Reading a minibinder interface on a DUF5648 domain protein

One arginine stands out in this site. It sits on a helix, beside a phenylalanine on a neighbouring strand, so a binder that reaches it meets a positive charge and a greasy aromatic ring together. The target is a DUF5648 domain-containing protein from a Chryseobacterium species, and the sequence shown may be only one domain of it. The binder is a 69-residue minibinder.

Target sequence: MYSCHSDQQEMGLENQASINSKSKNSSNSENQKNSQEYEVKRYYSHNLMKHYFGAETLPYSGSWVGEGLAFRTSKYHLGAGSYLPMVIMVNPVNQDMVIAITPADREEVEKRGYIFREVIGYPYPATNNTFPVYRYYRASKNGHFYTKNFGELGYGGGDWKYEGIAFYAL

Starting binder: DEELEALDVTFSDGERLSLRAIGDDDSDDSVALETDSGDISAYLDRKRNILYFYDKRARRIRKVRVVEQ

Modelled complex:
């Protein structure tokens, strides 16, 4: 009675993959010289009155002015933060961007319509040689802002609400 | 005392992907990898045998359960 015309035999197999791993003897002391950091750059749009932070992509649409290097993150886990990397999430309706620090943060903003844009890397442990990245939010423009320089906005001001230290970086 | 250097991944539809490990990963929770182009970053959860793919061009995060060949 029932037709399975549109059924596919991809059930289970689409959620699986086989791997063939190649390993190196850990007794070799070869240094890896590939780039081990993301350089996260800061941008501002006068049209949107918003900031964007990106390691490898520019925000789409609008005029964006580069404001230089914001901070550096690690391409691999350093014992701080989640085992999965931080990501940029963008809301296409209100043009907000946010750094989702954990998978739970990402899942929360996905419920609000935010979409993954790019990997922004892992935070550093809090030490004498790493810096807090302070987070701010401006509801009037639906915008987030991140900076290592506490002197930029301090505990907030004007429309900016201080939201504390988000993570540590270089 | 083996350190993962690379993974060759074969999906159920026959698609293949080559990944190289990033950094001197002393963590036993996750291994960071990427394609040569850097368009896809991948993270292997060794405890659960789940491989996460962060595809920057497709703007998607995917995961698959992996089995060693």

The arginine is the target's R106 and its neighbour is F116; in the starting model, the binder's I61 packs on both. Elsewhere, the target strand from Q16 to N25 forms backbone hydrogen bonds with two binder strands, the first (residues 2 to 11) and the sixth (59 to 68). A third region gathers target loop residues K75, Y76, H77, Y83, L84 and P85 around the binder's loops and middle strands.

Structures and outcomes alike are computed, not measured: a model predicts each complex, and its confidence in the interface decides whether binding is expected to improve. Each round applies its substitutions to the parent, meaning the best design so far.

1. This round makes two substitutions: G to P at position 23 and R to L at position 60. The predicted effect is strongly negative, and the parent stays. In the parent, G23 sits in a loop lightly touching the target's Q32, Q36 and Y76, while R60, on strand 6, grazes F116. With both changes the model no longer settles on a binding pose. Proline is stiffer than glycine and may not suit this loop, but the round cannot separate it from R60L.

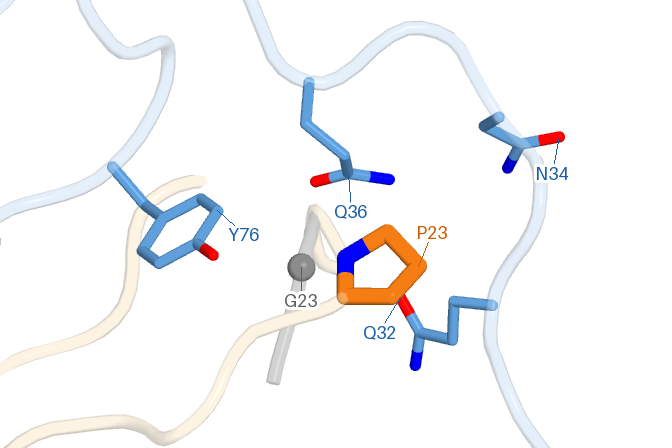
G23P near the target's Q32, N34, Q36 and Y76, modelled on the parent's pose, with the old side chain gray, the new one orange and the target's residues blue. Dashes in these pictures mark polar contacts in a single prediction; only those that persist from model to model count as bonds in the text.

2. Here E becomes A at position 2 and I becomes A at position 61. The modelled interaction gets much weaker, so neither change is kept. E2 packs on the target's S23 near one end of the interface, and I61 packs on R106 and F116. No reliable pose remains to show what replaces those contacts. Alanine is much smaller than isoleucine, which probably leaves F116 less well covered, though E2A may share the blame.

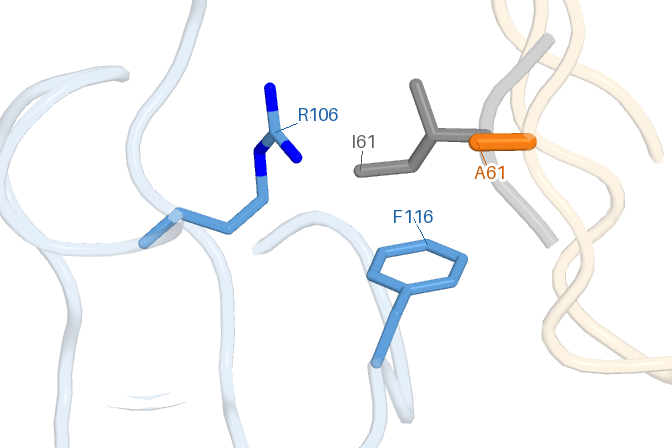
I61A beside the target's R106 and F116, modelled on the parent's pose.

3. The next pair is E to P at position 34 and E to D at position 68. Together they bring a large predicted loss, and the parent is unchanged. On strand 3, E34 forms a salt bridge with the target's K75; on strand 6, E68 hydrogen-bonds to S21 through its side chain. The variant has no dependable pose. Proline has no charge to offer K75, a likely cost, whereas aspartate keeps its charge on a shorter side chain.

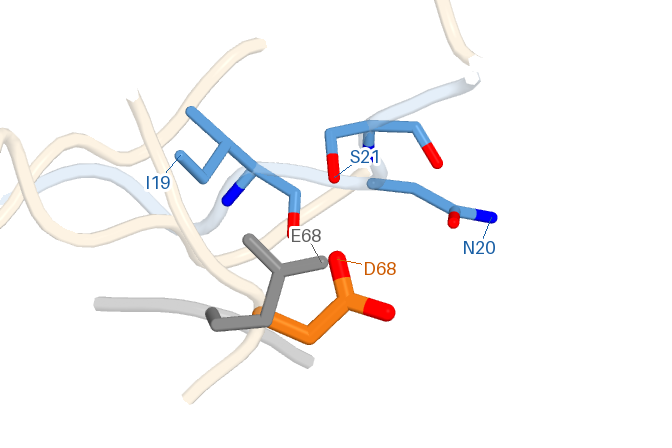
E68D beside the target's I19, N20 and S21, modelled on the parent's pose.

4. Three substitutions arrive together: D to M at position 1, E to I at position 3 and S to K at position 41. The set falls far behind the parent in silico and is dropped. The pose shifts. E3 loses its backbone hydrogen bond with the target's K24, and V9 and F11 lose their packing on I19 and A17. S41 gives up a hydrogen bond to Y38, while K41 bonds to and packs on Y83. Removing two negative charges near K24 may contribute, but the effect of S41K cannot be isolated.

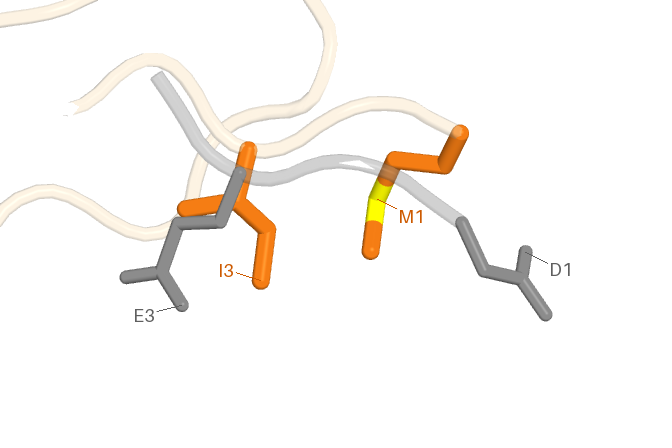
D1M and E3I, with the old binder laid onto the new pose; no target residue is close enough to be drawn.

5. On strand 1, E changes to D at position 5 and T changes to F at position 10. The predicted loss is large, and the parent carries on. E5 packs on the target's K22 and shares a backbone hydrogen bond with it; T10 makes a backbone hydrogen bond with S18. The model finds no trustworthy pose for the pair. Phenylalanine is far bulkier than threonine and may crowd this stretch, although E5D is not tested separately here.

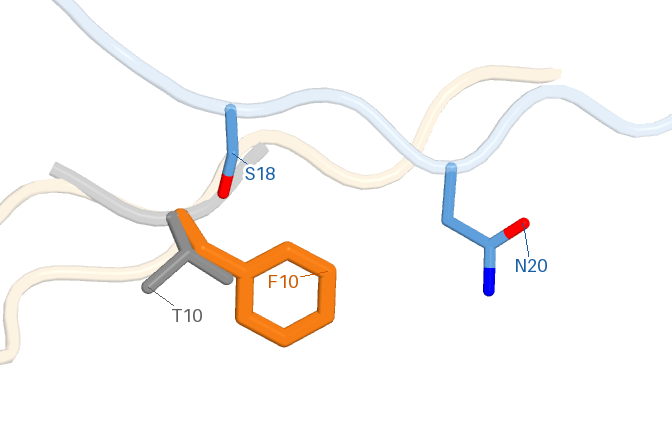
T10F near the target's S18 and N20, modelled on the parent's pose.

6. The substitutions are S to F at position 12, R to S at position 59 and R to L at position 60. The design underperforms its parent badly in silico, so none is retained. S12 only brushes the target's L13, E14 and Q16, and R60 only brushes F116. R59 packs on R117 despite their like charges. The binding pose becomes uncertain once all three change. Easing the repulsion at R117 might have been expected to help, and the old contacts do not explain so large a drop.

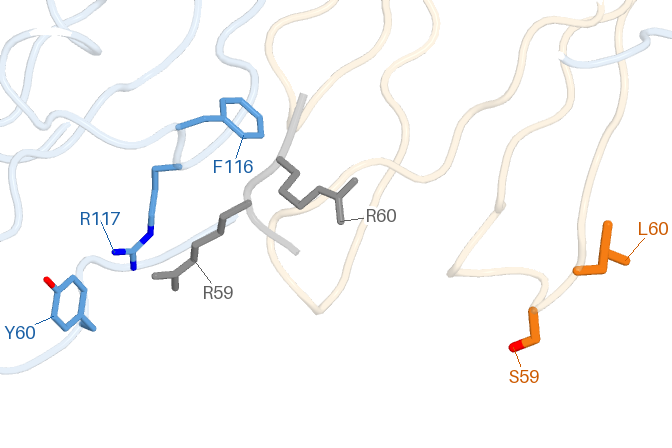
R59S and R60L near the target's Y60, F116 and R117, modelled on the parent's pose.

7. Next come E to R at position 5, R to K at position 65 and E to Q at position 68. The predicted effect is again strongly negative, and the parent holds. E5 lies against the target's K22, R65 makes backbone hydrogen bonds with N15 and A17, and E68 hydrogen-bonds to S21. None of these can be traced in the variant, which lacks a confident placement. E5R sets a positive charge beside the lysine, so repulsion is a plausible part of the loss.

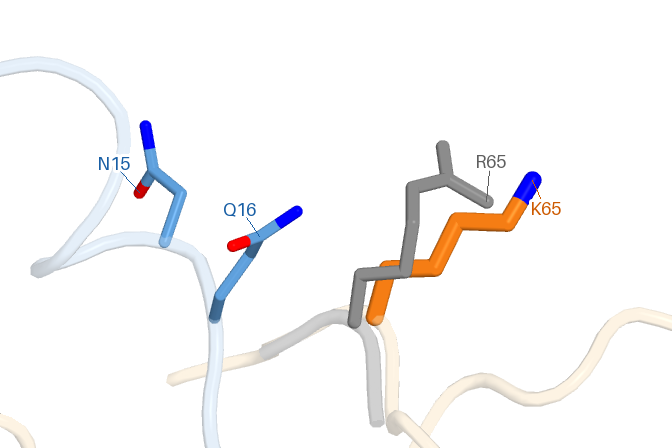
R65K near the target's N15 and Q16, modelled on the parent's pose.

8. This set is E to W at position 5, I to H at position 61 and R to K at position 65. The model expects much weaker binding, and the parent remains. The old side chains are familiar: E5 on the target's K22, I61 on R106 and F116, and R65 joined to N15 and A17 through its backbone. No new pose is clear enough to interpret. Histidine is more polar than isoleucine and probably a poorer cover for F116, but three changes share this result.

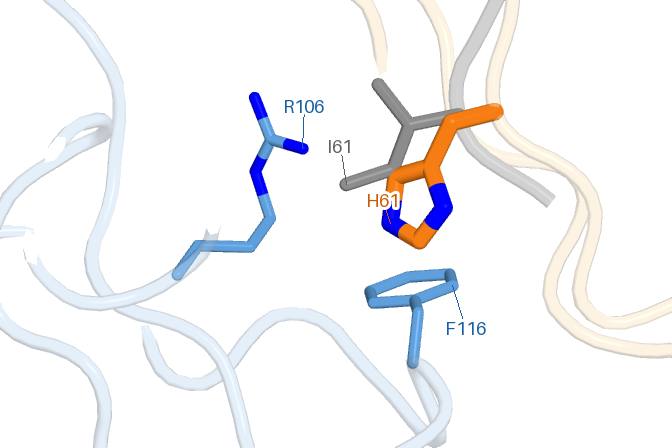
I61H beside the target's R106 and F116, modelled on the parent's pose.

9. Two loop positions change to proline: D to P at position 24 and S to P at position 27. This gives a clear predicted gain, and both substitutions enter the new parent. D24 barely reaches the target's Y76, whereas P24 packs on it. Position 27 has no steady target contact before or after. Nearby, D29 now packs on and hydrogen-bonds to H77, and S30 hydrogen-bonds to Y122. Proline's nonpolar ring probably suits the aromatic face of Y76 better than a charged aspartate, though S27P may also help.

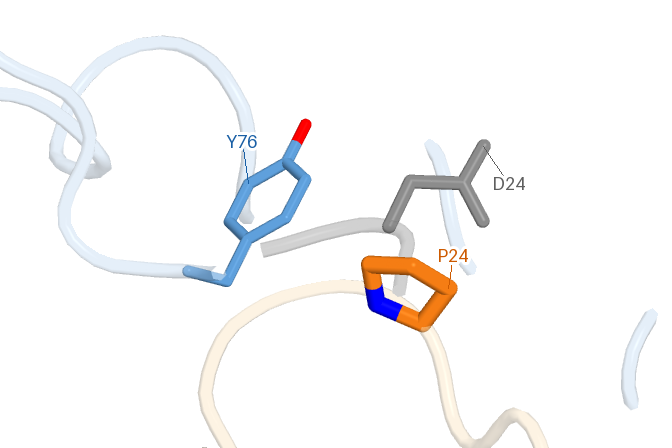
D24P beside the target's Y76.

10. The new parent now takes A to S at position 6, I to E at position 22 and S to Q at position 30. The result is a plain predicted loss, so the parent is kept. S6 preserves the backbone hydrogen bond with the target's K22, and E22 still packs on K75. Q30 packs on Y83 but loses the hydrogen bonds S30 made to the backbone of Y83 and to Y122. D26 replaces D29 at H77. With contacts mostly traded or retained, they do not clearly explain the decline.

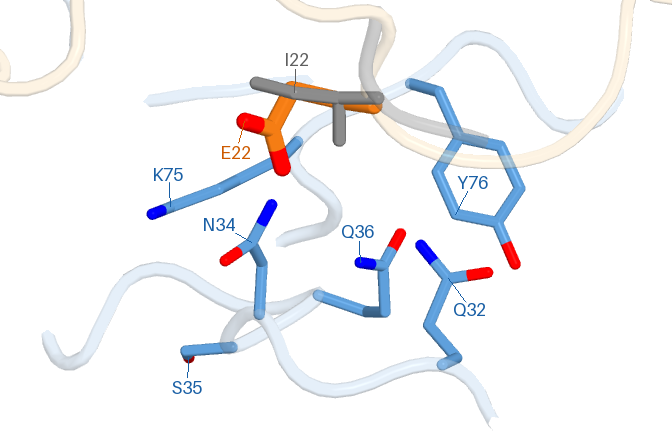
I22E near the target's Q32, N34, S35, Q36, K75 and Y76.

11. A becomes S at position 6, and I becomes S at position 61. The modelled interaction weakens greatly, leaving the parent in place. S6 again keeps its backbone bond with the target's K22. At position 61, the packing on R106 and F116 disappears; S61 instead hydrogen-bonds to the backbone of F116 and meets Q8, Q9 and E10 in a shifted pose. D29 also loses H77. Serine is small and polar, so it probably cannot replace isoleucine's greasy cover over F116.

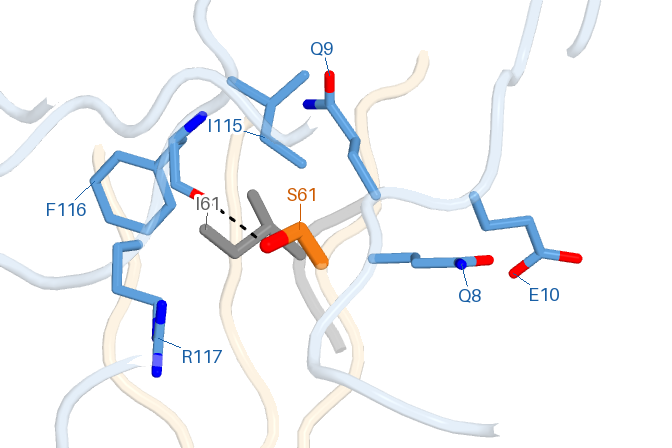
I61S near the target's Q8, Q9, E10, I115, F116 and R117, with the old binder laid onto the new pose.

12. The pair is Y to L at position 43 and R to N at position 59. It trails the parent by a wide margin in silico and is not carried forward. Y43, on strand 4, packs on the target's L84, P85 and Y122; L43 keeps L84 but otherwise meets P103. R59 leaves R117, and N59 hydrogen-bonds to Y38 and packs on V119. The binder adopts a different pose. Leucine lacks tyrosine's aromatic ring, which may matter here, but R59N changes at the same time.

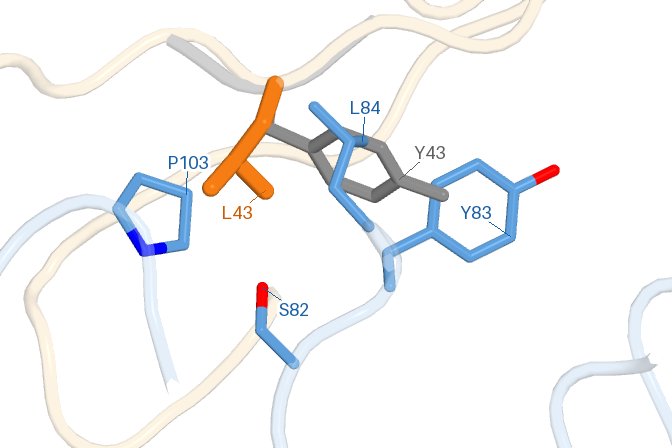
Y43L near the target's S82, Y83, L84 and P103, with the old binder laid onto the new pose.

13. D goes to N at position 29, R to D at position 60 and R to K at position 62. A large predicted loss follows, and the parent survives. N29 has no steady contact where D29 held the target's H77. D60 barely touches V119, and position 62 contacts nothing steadily in either model. The pose shifts: E2, E3 and I22 lose S23, K24 and K75, while R48 gains a salt bridge with E107. The contacts show the displacement, not which substitution causes it.

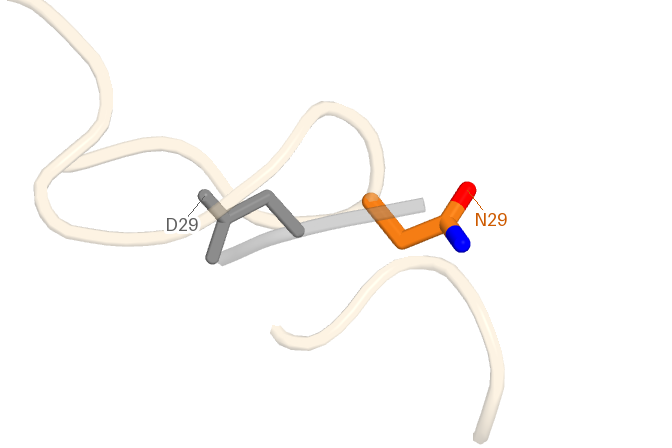
D29N, with the old binder laid onto the new pose; no target residue is close enough to be drawn.

14. The substitutions are E to I at position 3, A to S at position 6 and V to A at position 66. Binding is predicted to be much weaker, and the parent stands. E3 and A6 make backbone hydrogen bonds with the target's K24 and K22, while V66 packs on I19 from strand 6. The model gives no firm pose for the combination. Alanine offers less nonpolar surface than valine against I19, a possible cost that the other two changes prevent us from isolating.

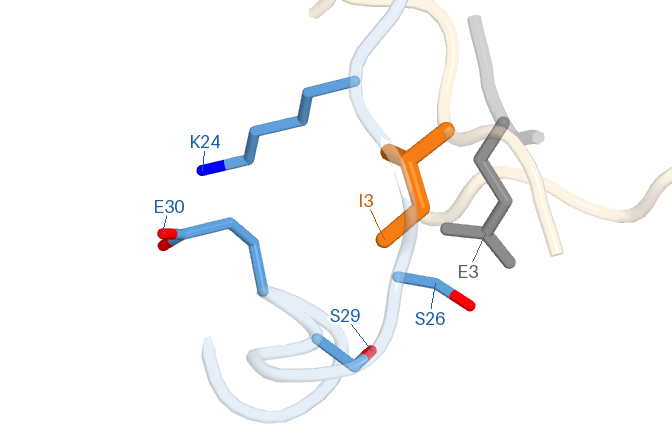
E3I near the target's K24, S26, S29 and E30.

15. E changes to W at position 2, and E changes to N at position 68. The predicted effect is heavily negative, so the parent is retained. E2 packs on the target's S23, and E68 packs on I19 while hydrogen-bonding to S21. Neither arrangement can be followed into the variant, whose pose is unresolved. Tryptophan is much larger than glutamate and may be hard to place beside S23, though E68N also removes a charge.

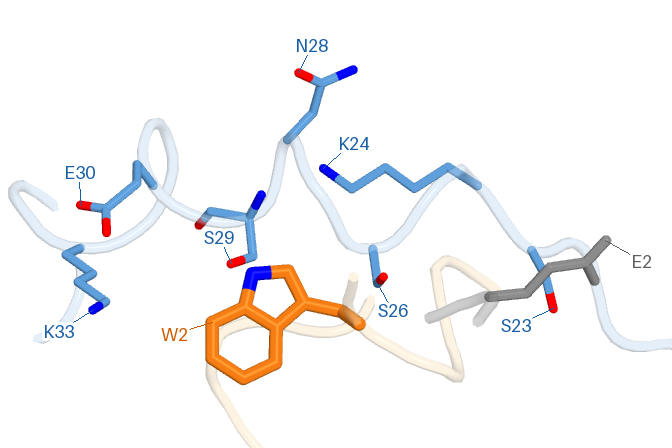
E2W near the target's S23, K24, S26, N28, S29, E30 and K33, modelled on the parent's pose.

16. Now E becomes G at position 2 and E becomes D at position 68. The prediction is essentially level with the parent, which is not replaced. G2 only grazes the target's S23 and K24, and D68 loses steady contact with I19 and S21. V9 and Q69 also lose contacts with I19, while V64 gains packing on Q16. A level result despite these losses suggests that side-chain contacts at this end add little to the prediction, at least in this combination.

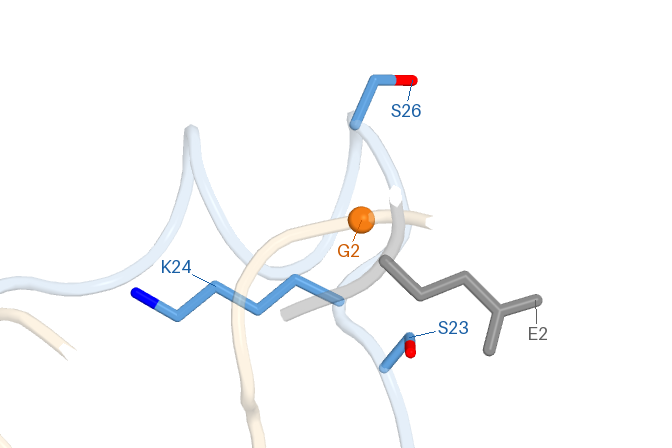
E2G near the target's S23, K24 and S26.

17. This round has E to D at position 5 and K to F at position 56. The design does far worse than its parent in silico, and both changes are discarded. E5 packs on the target's K22, S23 and K24. The binder's K56 forms a salt bridge with the target's E56 and packs on F116 and E118. The variant has no convincing pose. Phenylalanine cannot supply the positive charge that E56 meets in the parent, a likely penalty, although E5D is also present.

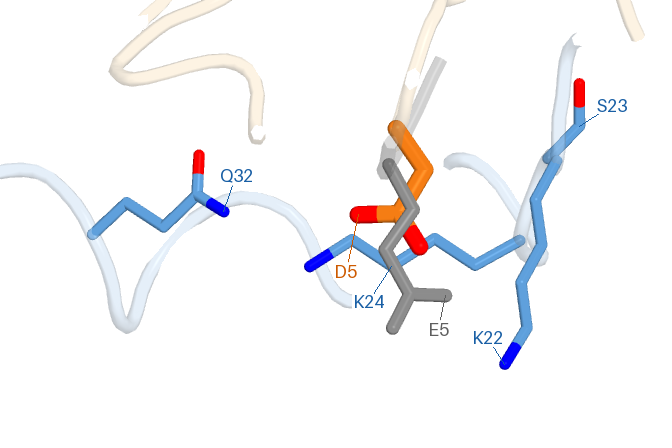
E5D near the target's K22, S23, K24 and Q32, modelled on the parent's pose.

18. Three changes follow: E to R at position 3, S to P at position 12 and I to S at position 61. The predicted loss is large, and the parent keeps its place. R3 retains the backbone bond with the target's K24 and adds contacts with S26 and S29; P12 packs on N15 and Q16. S61 hydrogen-bonds to the backbone of F116 but loses the packing on R106 and F116. The pose shifts, and D29 loses H77. Replacing isoleucine with a small, polar side chain is again a plausible cause.

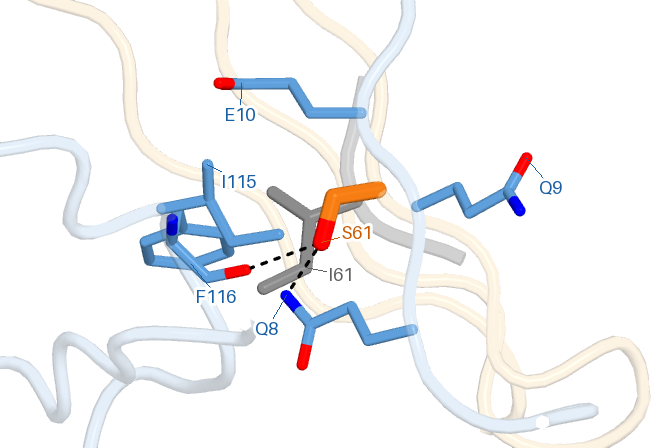
I61S near the target's Q8, Q9, E10, I115 and F116, with the old binder laid onto the new pose.

19. S becomes E at position 30, S becomes K at position 41 and R becomes N at position 59. The set outperforms its parent clearly in silico, and all three substitutions are adopted. E30 keeps packing on the target's Y83 but loses S30's hydrogen bonds. K41 packs on Y38 and V119 and forms a salt bridge with E56. N59 replaces a like-charge contact at R117 with a hydrogen bond to the backbone of F116. K41's opposite charge to E56 probably helps, but the gain belongs to the trio.

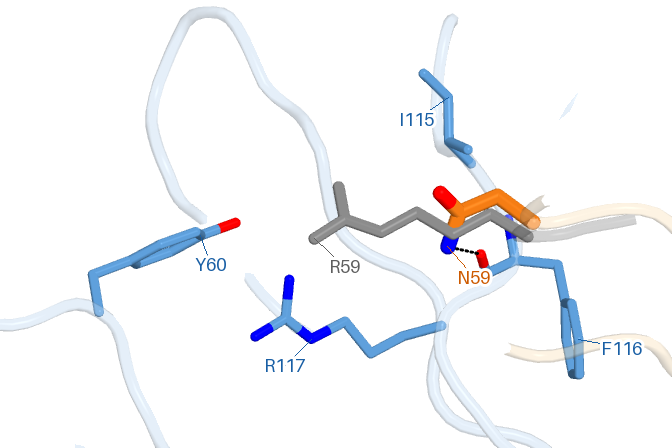
R59N near the target's Y60, I115, F116 and R117.

The overall best is this last parent, which carries D24P, S27P, S30E, S41K and R59N. Its predicted gain over the starting design is large, and its modelled interface is confident.

Final binder: DEELEALDVTFSDGERLSLRAIGPDDPDDEVALETDSGDIKAYLDRKRNILYFYDKRANRIRKVRVVEQ

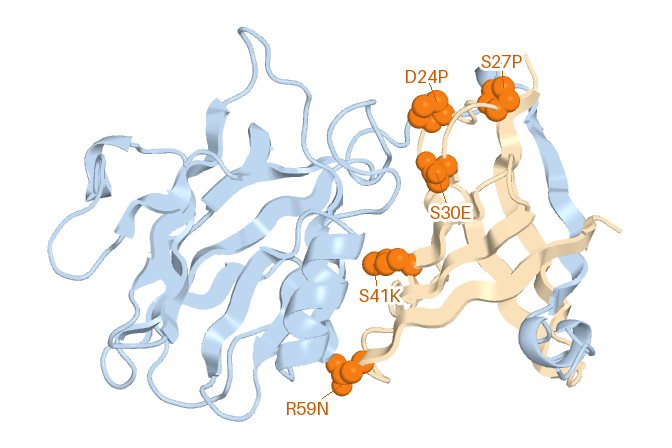
The whole final complex, with the target pale blue, the binder pale orange and the side chains that differ from the start shown as orange spheres.

What this target wants from a binder, as far as the predictions go, is first a pair of strands that hold its Q16 to N25 strand. Binder residues 3, 5, 6, 8 and 10 on one side, and 65 and 67 on the other, do this through backbone hydrogen bonds. Side chains still deserve care: D, R and W at position 5 all appear in strongly losing rounds, so the predictions favor keeping E beside K22. Each came with other changes, so that advice is provisional. A6S keeps its backbone bond wherever a pose is seen, yet never appears in a winning set.

Against R106 and F116, the predictions favor a greasy, branched side chain at position 61. A, H and S there all accompany large losses, always in company. Tyrosine at position 43 is the safer choice beside L84, P85 and Y122, though its one replacement was tested alongside R59N. That same R59N later joins a winning set, so its value seems to depend on its partners.

Charge should be matched locally. The target's E56 favors lysine at binder positions 41 and 56, although S41K also appears in a losing set. Adding positive charge beside K22 looks unwise, though E5R is the only test of it and did not come alone. Near Y76, proline at position 24 looks favorable, whereas proline at 23, or at 34 beside K75, appears only in losing combinations. At position 30, E belongs to a winning set and Q to a losing one, and the contacts do not say why.

The ends are less clear. G at position 2 with D at position 68 is predicted to be neutral, but W at position 2 appears in a large loss. The predictions therefore favor protecting the strand pairing, the cover over F116 and the charge pairs at E56 before refining the edges.